Scientist: An arginine, with its long arm and charged tip, stands out from a helical patch on our target, an antibiotic biosynthesis monooxygenase from Alphaproteobacteria. The binder is a nanobody, numbered sequentially along its chain.

Target: MFTRTALFEGKILEGQEDAFFSAVEERLLPIWQRLPRAQNVRLYRPVRRDADAPEIFLVLEIDYPSIEAIEEAMASPERELAKSAHEAIMSMYEGRHYHLVSRRLADARPSD

Starting nanobody: EVQLVESGGGLVQAGGSLRLSCVASGITTNLNLVAWYRQPPGNERDWVATILGDWTMYADSVKGRFTVSRDNAKNTLYLQMNSLEPEDTATYYCWDLDRNIWGQGTLVTVSS

Structure prediction before any mutation:
Amino acid sequence: MFTRTALFEGKILEGQEDAFFSAVEERLLPIWQRLPRAQNVRLYRPVRRDADAPEIFLVLEIDYPSIEAIEEAMASPERELAKSAHEAIMSMYEGRHYHLVSRRLADARPSD
Amino acid sequence: EVQLVESGGGLVQAGGSLRLSCVASGITTNLNLVAWYRQPPGNERDWVATILGDWTMYADSVKGRFTVSRDNAKNTLYLQMNSLEPEDTATYYCWDLDRNIWGQGTLVTVSS
Repeated sequence: MFTRTALFEGKILEGQEDAFFSAVEERLLPIWQRLPRAQNVRLYRPVRRDADAPEIFLVLEIDYPSIEAIEEAMASPERELAKSAHEAIMSMYEGRHYHLVSRRLADARPSD
Repeated sequence: EVQLVESGGGLVQAGGSLRLSCVASGITTNLNLVAWYRQPPGNERDWVATILGDWTMYADSVKGRFTVSRDNAKNTLYLQMNSLEPEDTATYYCWDLDRNIWGQGTLVTVSS
């Protein structure tokens, strides 16, 4: 199991936070849910961070069964649409986004 | 069986207009997340336009010239193409992302 994580670092423009998250949930999420081989899609709005941590304002996680599945998704017409839809809302924030791909090491339950 | 059939292609002079139709048959729910793609001769498919609910999005090369729309009563997606240029010559396909079904394509040829 692998997760491709997108981290959005920077700042949403003043007065545009609600519009930004509405656009992400209403316009991007439906396309992200159609990425081939995707097994789960999770969105997070960070609410706190350590004082010296990067200013992350959005986190996207998409689970895939393999690296090959991620490569298929990245070459897909669905990914092309997702990229174009993201570009349409880039005016609402300043910053950059970047990705990491992680292998799941554990999926453990808390102790009773 | 669900099918998408494009129509309305043909030969048109530069500066002219065409309206393409994409008729869905065999569906039990409305078209929702649908797109137009085009494949120029000898090239790969390129994204043209997307409609999701009432939201629309366009490739930079067609903004201001093309308009996508939907008629749910007729299960039909439209692409209005104005101010056509020779570079718009391609086979145009509609794609229902929710059902992952492509149409067979309709050829548009724009002459100088």

How do they meet?

Colleague: All structures and binding changes here are computed predictions, not observations. That arginine, the target's R34, forms a salt bridge with nanobody D98. The binder's CDR1 and CDR2 loops cover the target's R27, P30 and I31, while CDR2, CDR3 and framework aromatics lie along a second helical stretch, from P77 to A85.

Scientist: The first step pairs L33→I in CDR1 with T50→D in CDR2. What happens?

Colleague: The pair is predicted to diminish binding sharply. L33 rests on the target's P30 and I31, and T50 grazes its L81, but the variant has no reliable pose. A charge beside leucine could be costly, as could isoleucine's different branching.

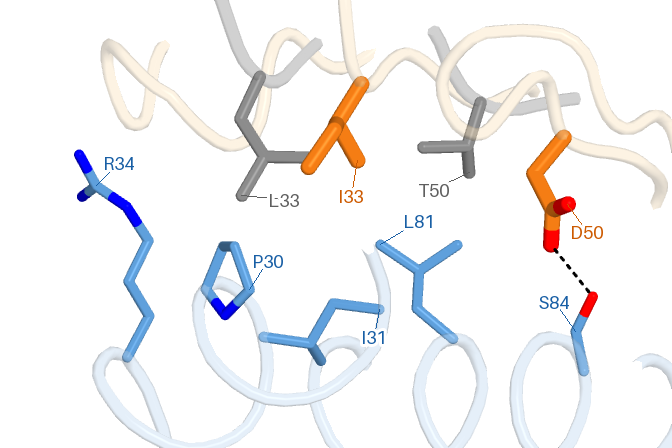
L33→I and T50→D near target P30, I31, R34, L81 and S84, with old side chains gray, new ones orange and target residues blue. Dashes in these pictures mark polar contacts in a single prediction; the discussion ignores those that don't recur across predictions.

Scientist: And W55→S in CDR2 with D98→F in CDR3?

Colleague: Predicted binding diminishes greatly, and the placement becomes uncertain. Serine lacks the broad ring that W55 lays against target R27 and A85, and phenylalanine cannot form the salt bridge with R34. Either edit could be responsible.

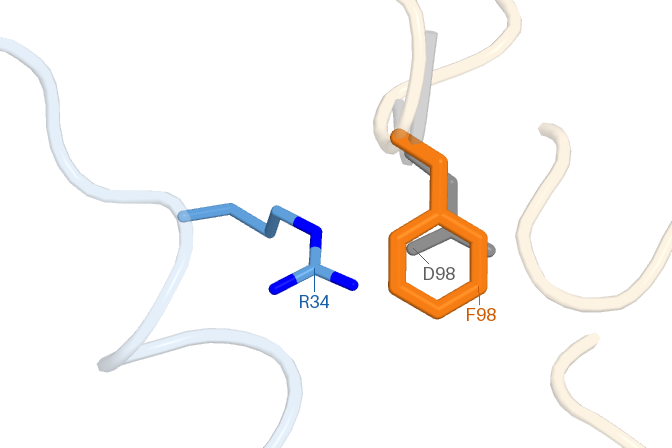
D98→F beside target R34, overlaid on the starting pose.

Scientist: What about L52→R in CDR2 with W95→N in CDR3?

Colleague: These are also predicted to diminish binding heavily, with no dependable pose. L52 lies against target R27 and P30, so an arginine there might meet a like charge. Asparagine offers much less surface than W95 does to target P77 and E78.

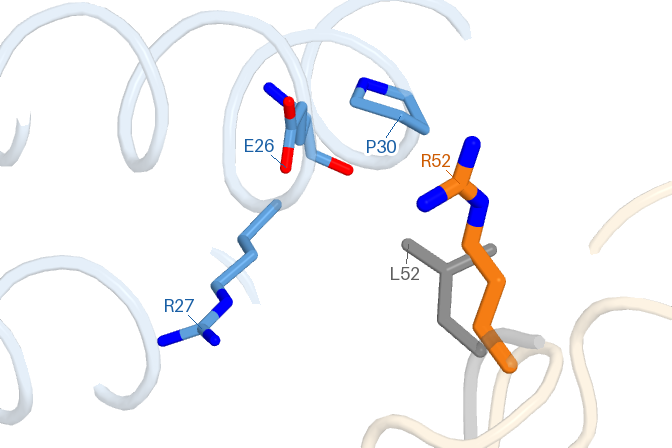
L52→R near target E26, R27 and P30, overlaid on the starting pose.

Scientist: Next come T50→V and W55→E, both in CDR2.

Colleague: They steeply diminish predicted binding. Valine swaps a hydroxyl for a methyl near target L81. Glutamate could in principle pair with target R27, but gives up the ring that covers R27 and A85. No trustworthy pose shows what either does.

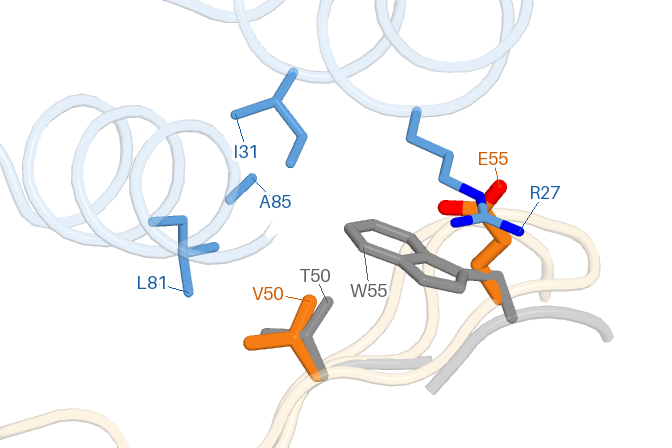
T50→V and W55→E near target R27, I31, L81 and A85, overlaid on the starting pose.

Scientist: Suppose the step is W55→F, plus L97→M in CDR3?

Colleague: That is predicted to diminish binding severely. Both edits conserve the chemistry, with a smaller ring for target R27 and A85 and a more flexible chain for L81, yet the complex loses any clear arrangement. The earlier contacts don't reveal why.

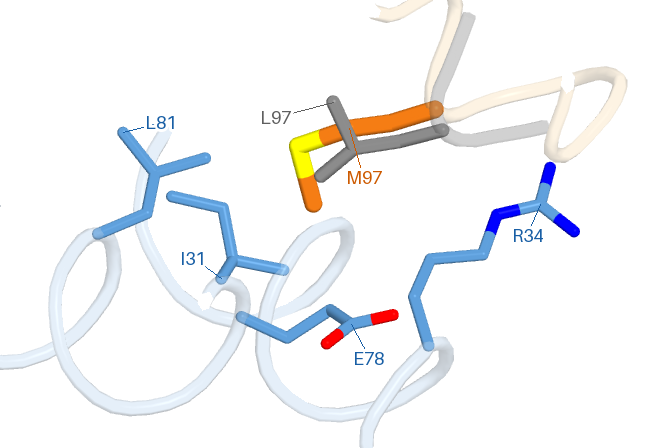
L97→M near target I31, R34, E78 and L81.

Scientist: How do T50→P and L52→A fare?

Colleague: Expected binding diminishes drastically, again without a credible pose. Alanine trims away most of the side chain that meets target R27 and P30, and proline may distort the binder's strand near target L81. The starting sequence is still the working design.

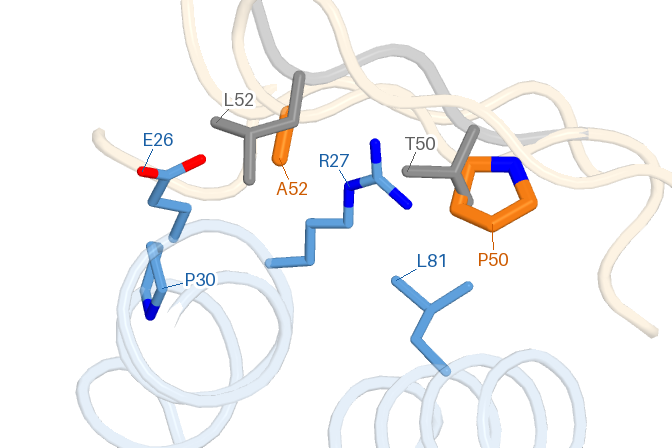
T50→P and L52→A near target E26, R27, P30 and L81, overlaid on the starting pose.

Scientist: Now M57→L in CDR2, together with L97→M?

Colleague: This pair is predicted to boost binding and becomes the working design. L57 keeps target A85 but leaves S84, while M97 keeps L81 and adds packing and a backbone hydrogen bond with R34. The pose shifts: binder Y37 moves its hydrogen bond from target P77 to E78, and L52 gains a backbone bond to R27, though L33 loses I31 and L52 loses P30. Neither edit can claim the gain alone, but methionine's acceptance here casts suspicion on the earlier W55→F.

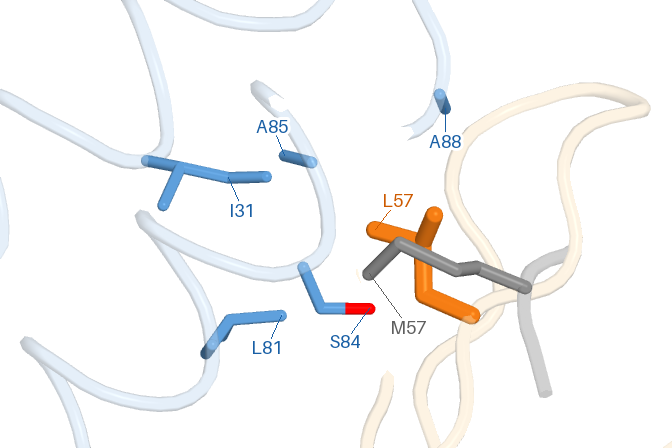
M57→L near target I31, L81, S84, A85 and A88.

Scientist: From there, what do L33→I and D98→S do?

Colleague: They are predicted to diminish binding by a wide margin, so both are dropped. In the working design, L33 touches target P30 and D98 has a backbone hydrogen bond to R34. The variant cannot be placed reliably enough to follow either contact.

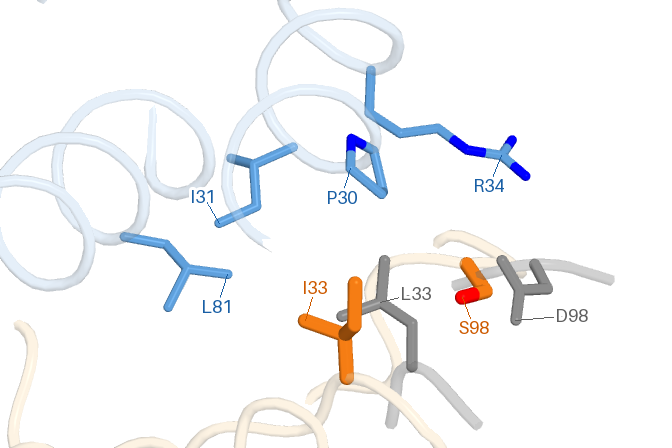
L33→I and D98→S near target P30, I31, R34 and L81.

Scientist: And D98→S by itself?

Colleague: Alone, it boosts predicted binding and joins the working design. Serine only brushes target R34, without the backbone bond. Binder L57 regains target S84, and M97 trades packing on R34 for I31. Those contacts don't clearly explain the gain, but the acid appears dispensable, and the comparison implicates L33→I in the previous step.

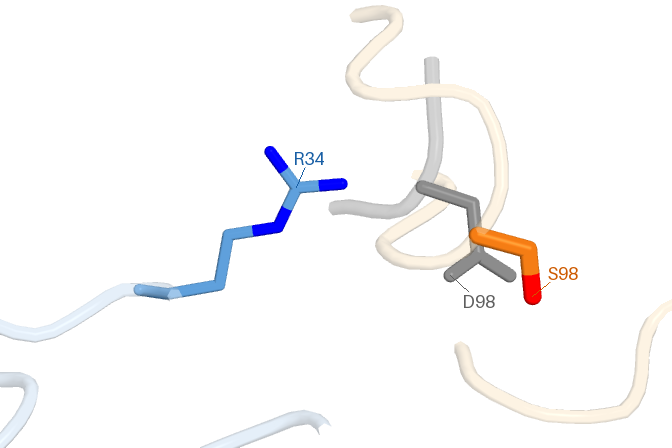
D98→S beside target R34.

Scientist: What about L33→F with L52→I?

Colleague: Together they are predicted to boost binding, and both carry forward. Where leucine meets only target P30, F33 spans P30, I31 and R34. I52 retains R27 and I31, including the backbone bond to R27, and adds P30. Binder W55, L57 and W95 pick up target A85, L81 and E78 respectively, although L57 loses S84 and M97 loses I31. Fuller coverage of the nonpolar P30 and I31 patch plausibly helps, but the credit is shared.

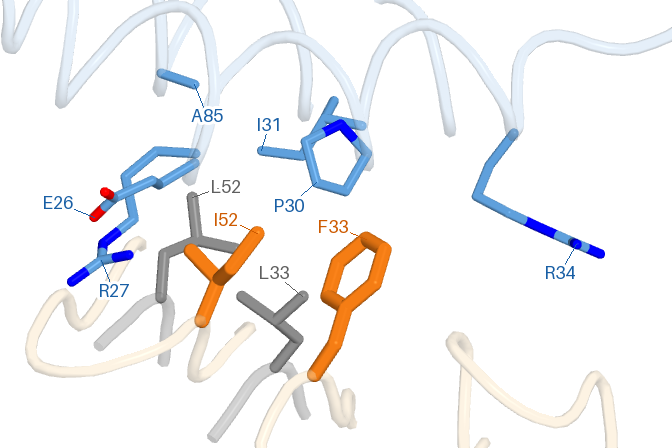
L33→F and L52→I near target E26, R27, P30, I31, R34 and A85.

Scientist: Then F33→M with L57→Y?

Colleague: Modelled binding diminishes sharply. M33 holds only target P30, surrendering I31 and R34. Y57 adds S84 to leucine's L81 and A85, but binder W55 loses target L28 and A85, and I52 loses P30. The bulkier tyrosine may be displacing its neighbors.

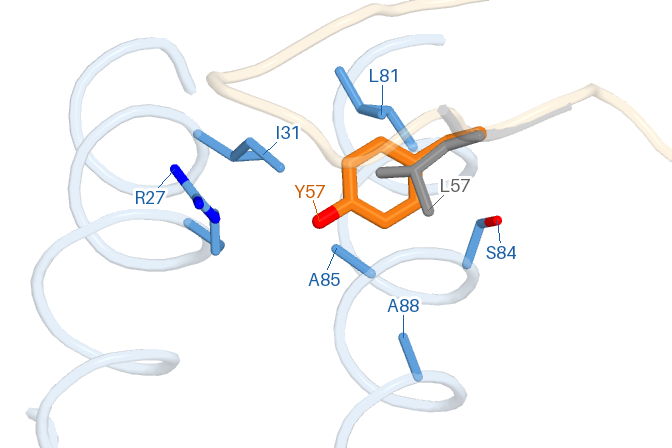
L57→Y near target R27, I31, L81, S84, A85 and A88.

Scientist: How about I52→L with Y58→N, also in CDR2?

Colleague: The combination is predicted to diminish binding greatly and has no settled pose. I52 covers target R27, P30 and I31, whereas Y58 hardly reaches S84. Leucine works in earlier designs, so losing the tyrosine may matter more than its faint contact suggests.

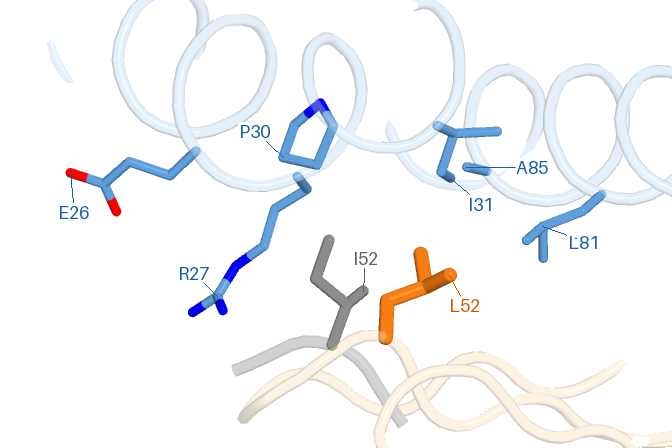
I52→L near target E26, R27, P30, I31, L81 and A85.

Scientist: And I52→V with L57→Y?

Colleague: Here too, predicted binding diminishes steeply. The shorter valine loses target P30 and the backbone bond to R27. Y57 adds I31 and S84, but binder D54 loses its salt bridge with R27, and W55 leaves target A23 and L28. Both steps with Y57 erode W55's packing, which suggests crowding, though neither isolates it.

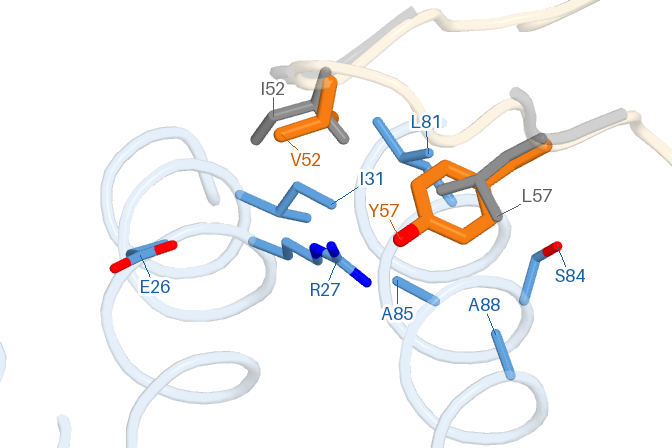
I52→V and L57→Y near target E26, R27, I31, L81, S84, A85 and A88.

Scientist: What does I52→F do alone?

Colleague: That single edit is predicted to diminish binding severely. Isoleucine's fit against target R27, P30 and I31 gives way to an uncertain pose, so being hydrophobic is apparently not enough here.

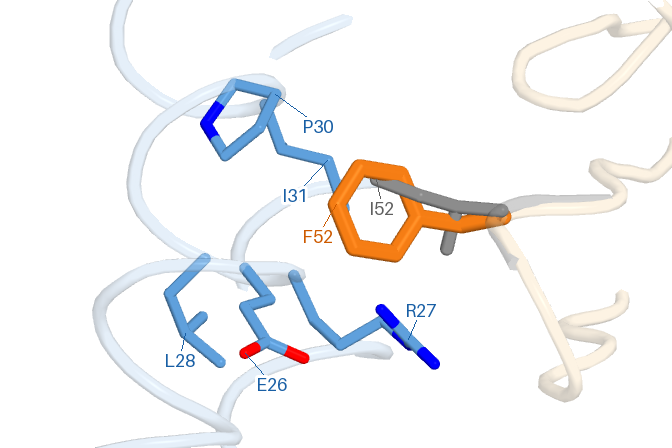
I52→F near target E26, R27, L28, P30 and I31, overlaid on the working design's pose.

Scientist: Take I52→T with W95→Y.

Colleague: They diminish predicted binding plainly, though less drastically. T52 keeps target R27 and the backbone bond but loses P30 and I31, as might be expected of a smaller, polar side chain. Y95 gains a hydrogen bond to R34 but loses tryptophan's contact with E78, and binder Y37 lets go of P77 and E78. A new salt bridge from binder K63 to target E87 doesn't compensate.

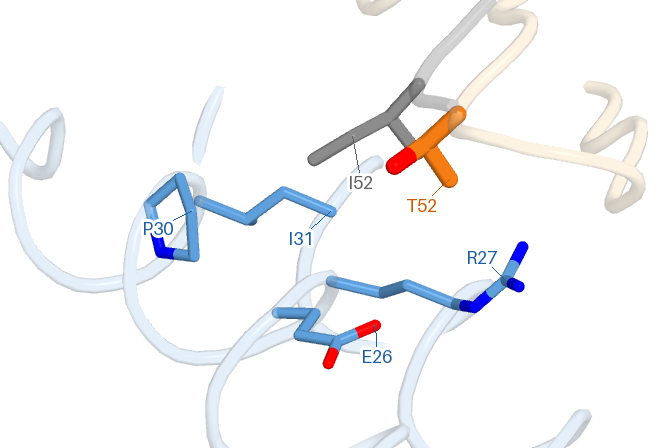
I52→T near target E26, R27, P30 and I31.

Scientist: And I52→W with W95→E?

Colleague: Binding is predicted to stay about level, so the working design stands. W52 keeps all of isoleucine's contacts and adds a hydrogen bond to the backbone of target R27. E95 replaces packing on R34 and E78 with a salt bridge to R34. Binder Y37 gains a hydrogen bond to that arginine, while F33 stops packing against it. Gains and losses may cancel, and size alone seems not to explain the phenylalanine result at 52.

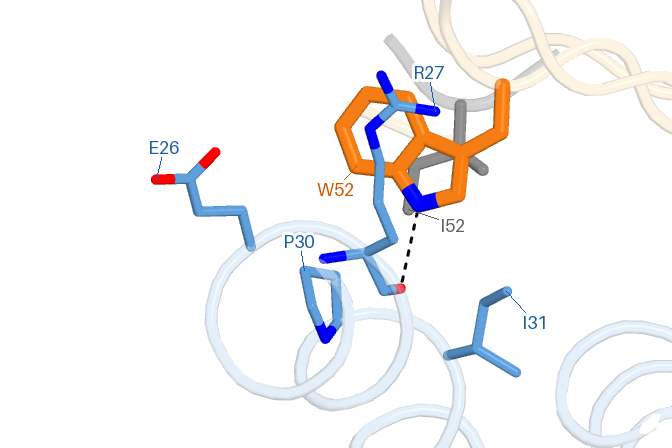
I52→W near target E26, R27, P30 and I31.

Scientist: What about I52→R on its own?

Colleague: It is predicted to diminish binding heavily, leaving no reliable pose. A positive charge probably suits neither target R27 nor the nonpolar P30 and I31 that isoleucine covers, consistent with the earlier step containing L52→R.

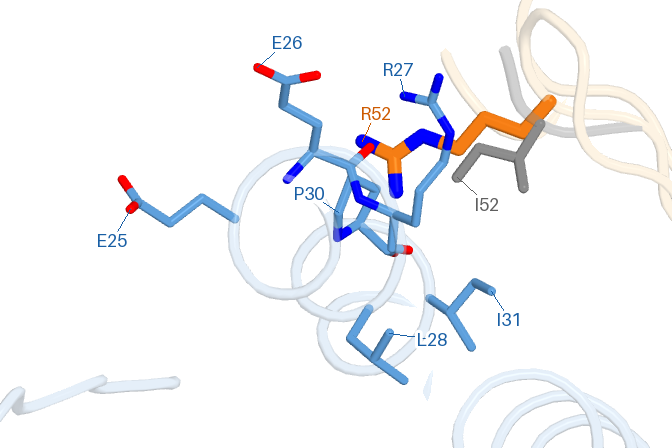
I52→R near target E25, E26, R27, L28, P30 and I31, overlaid on the working design's pose.

Scientist: Which design comes out best overall?

Colleague: The one carrying L33→F, L52→I, M57→L, L97→M and D98→S. It is predicted to bind far better than the start, with a confidently modelled interface.

Final nanobody: EVQLVESGGGLVQAGGSLRLSCVASGITTNLNFVAWYRQPPGNERDWVATIIGDWTLYADSVKGRFTVSRDNAKNTLYLQMNSLEPEDTATYYCWDMSRNIWGQGTLVTVSS

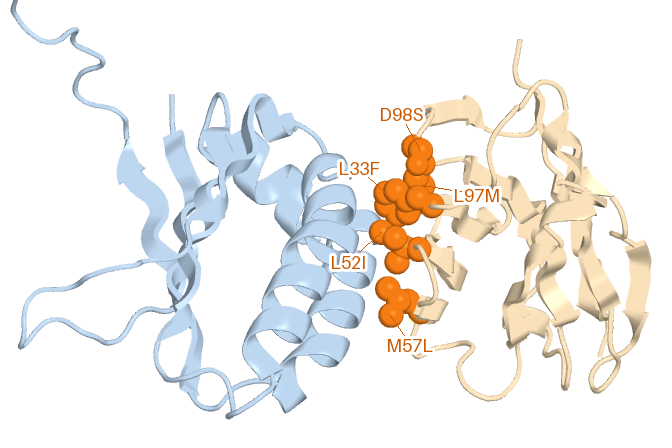
The final complex, with the target pale blue, the binder pale orange and side chains that differ from the start as orange spheres.

Scientist: So what does this target want from a binder?

Colleague: The predictions favor broad nonpolar coverage of both helical stretches. On the binder, that means phenylalanine at 33 across target P30, I31 and R34, isoleucine at 52 beside it, and tryptophan at 55 reaching A23, R27, L28, A85, A88 and I89. Leucine at 57 and flexible methionine at 97 share target L81, while framework Y37 and W47 cover the stretch from P77 to S84.

Polar partners complete the interface: binder D54 for target R27, R45 and Y37 for E78, and N100 for R34. Binder W95 also lies against R34 and E78, and serine is preferred to aspartate at 98.

The predictions argue most directly against isoleucine at 33 and phenylalanine or arginine at 52. Tyrosine at 57 and replacements for T50 or W55 also look unfavorable, though they appear only in paired edits.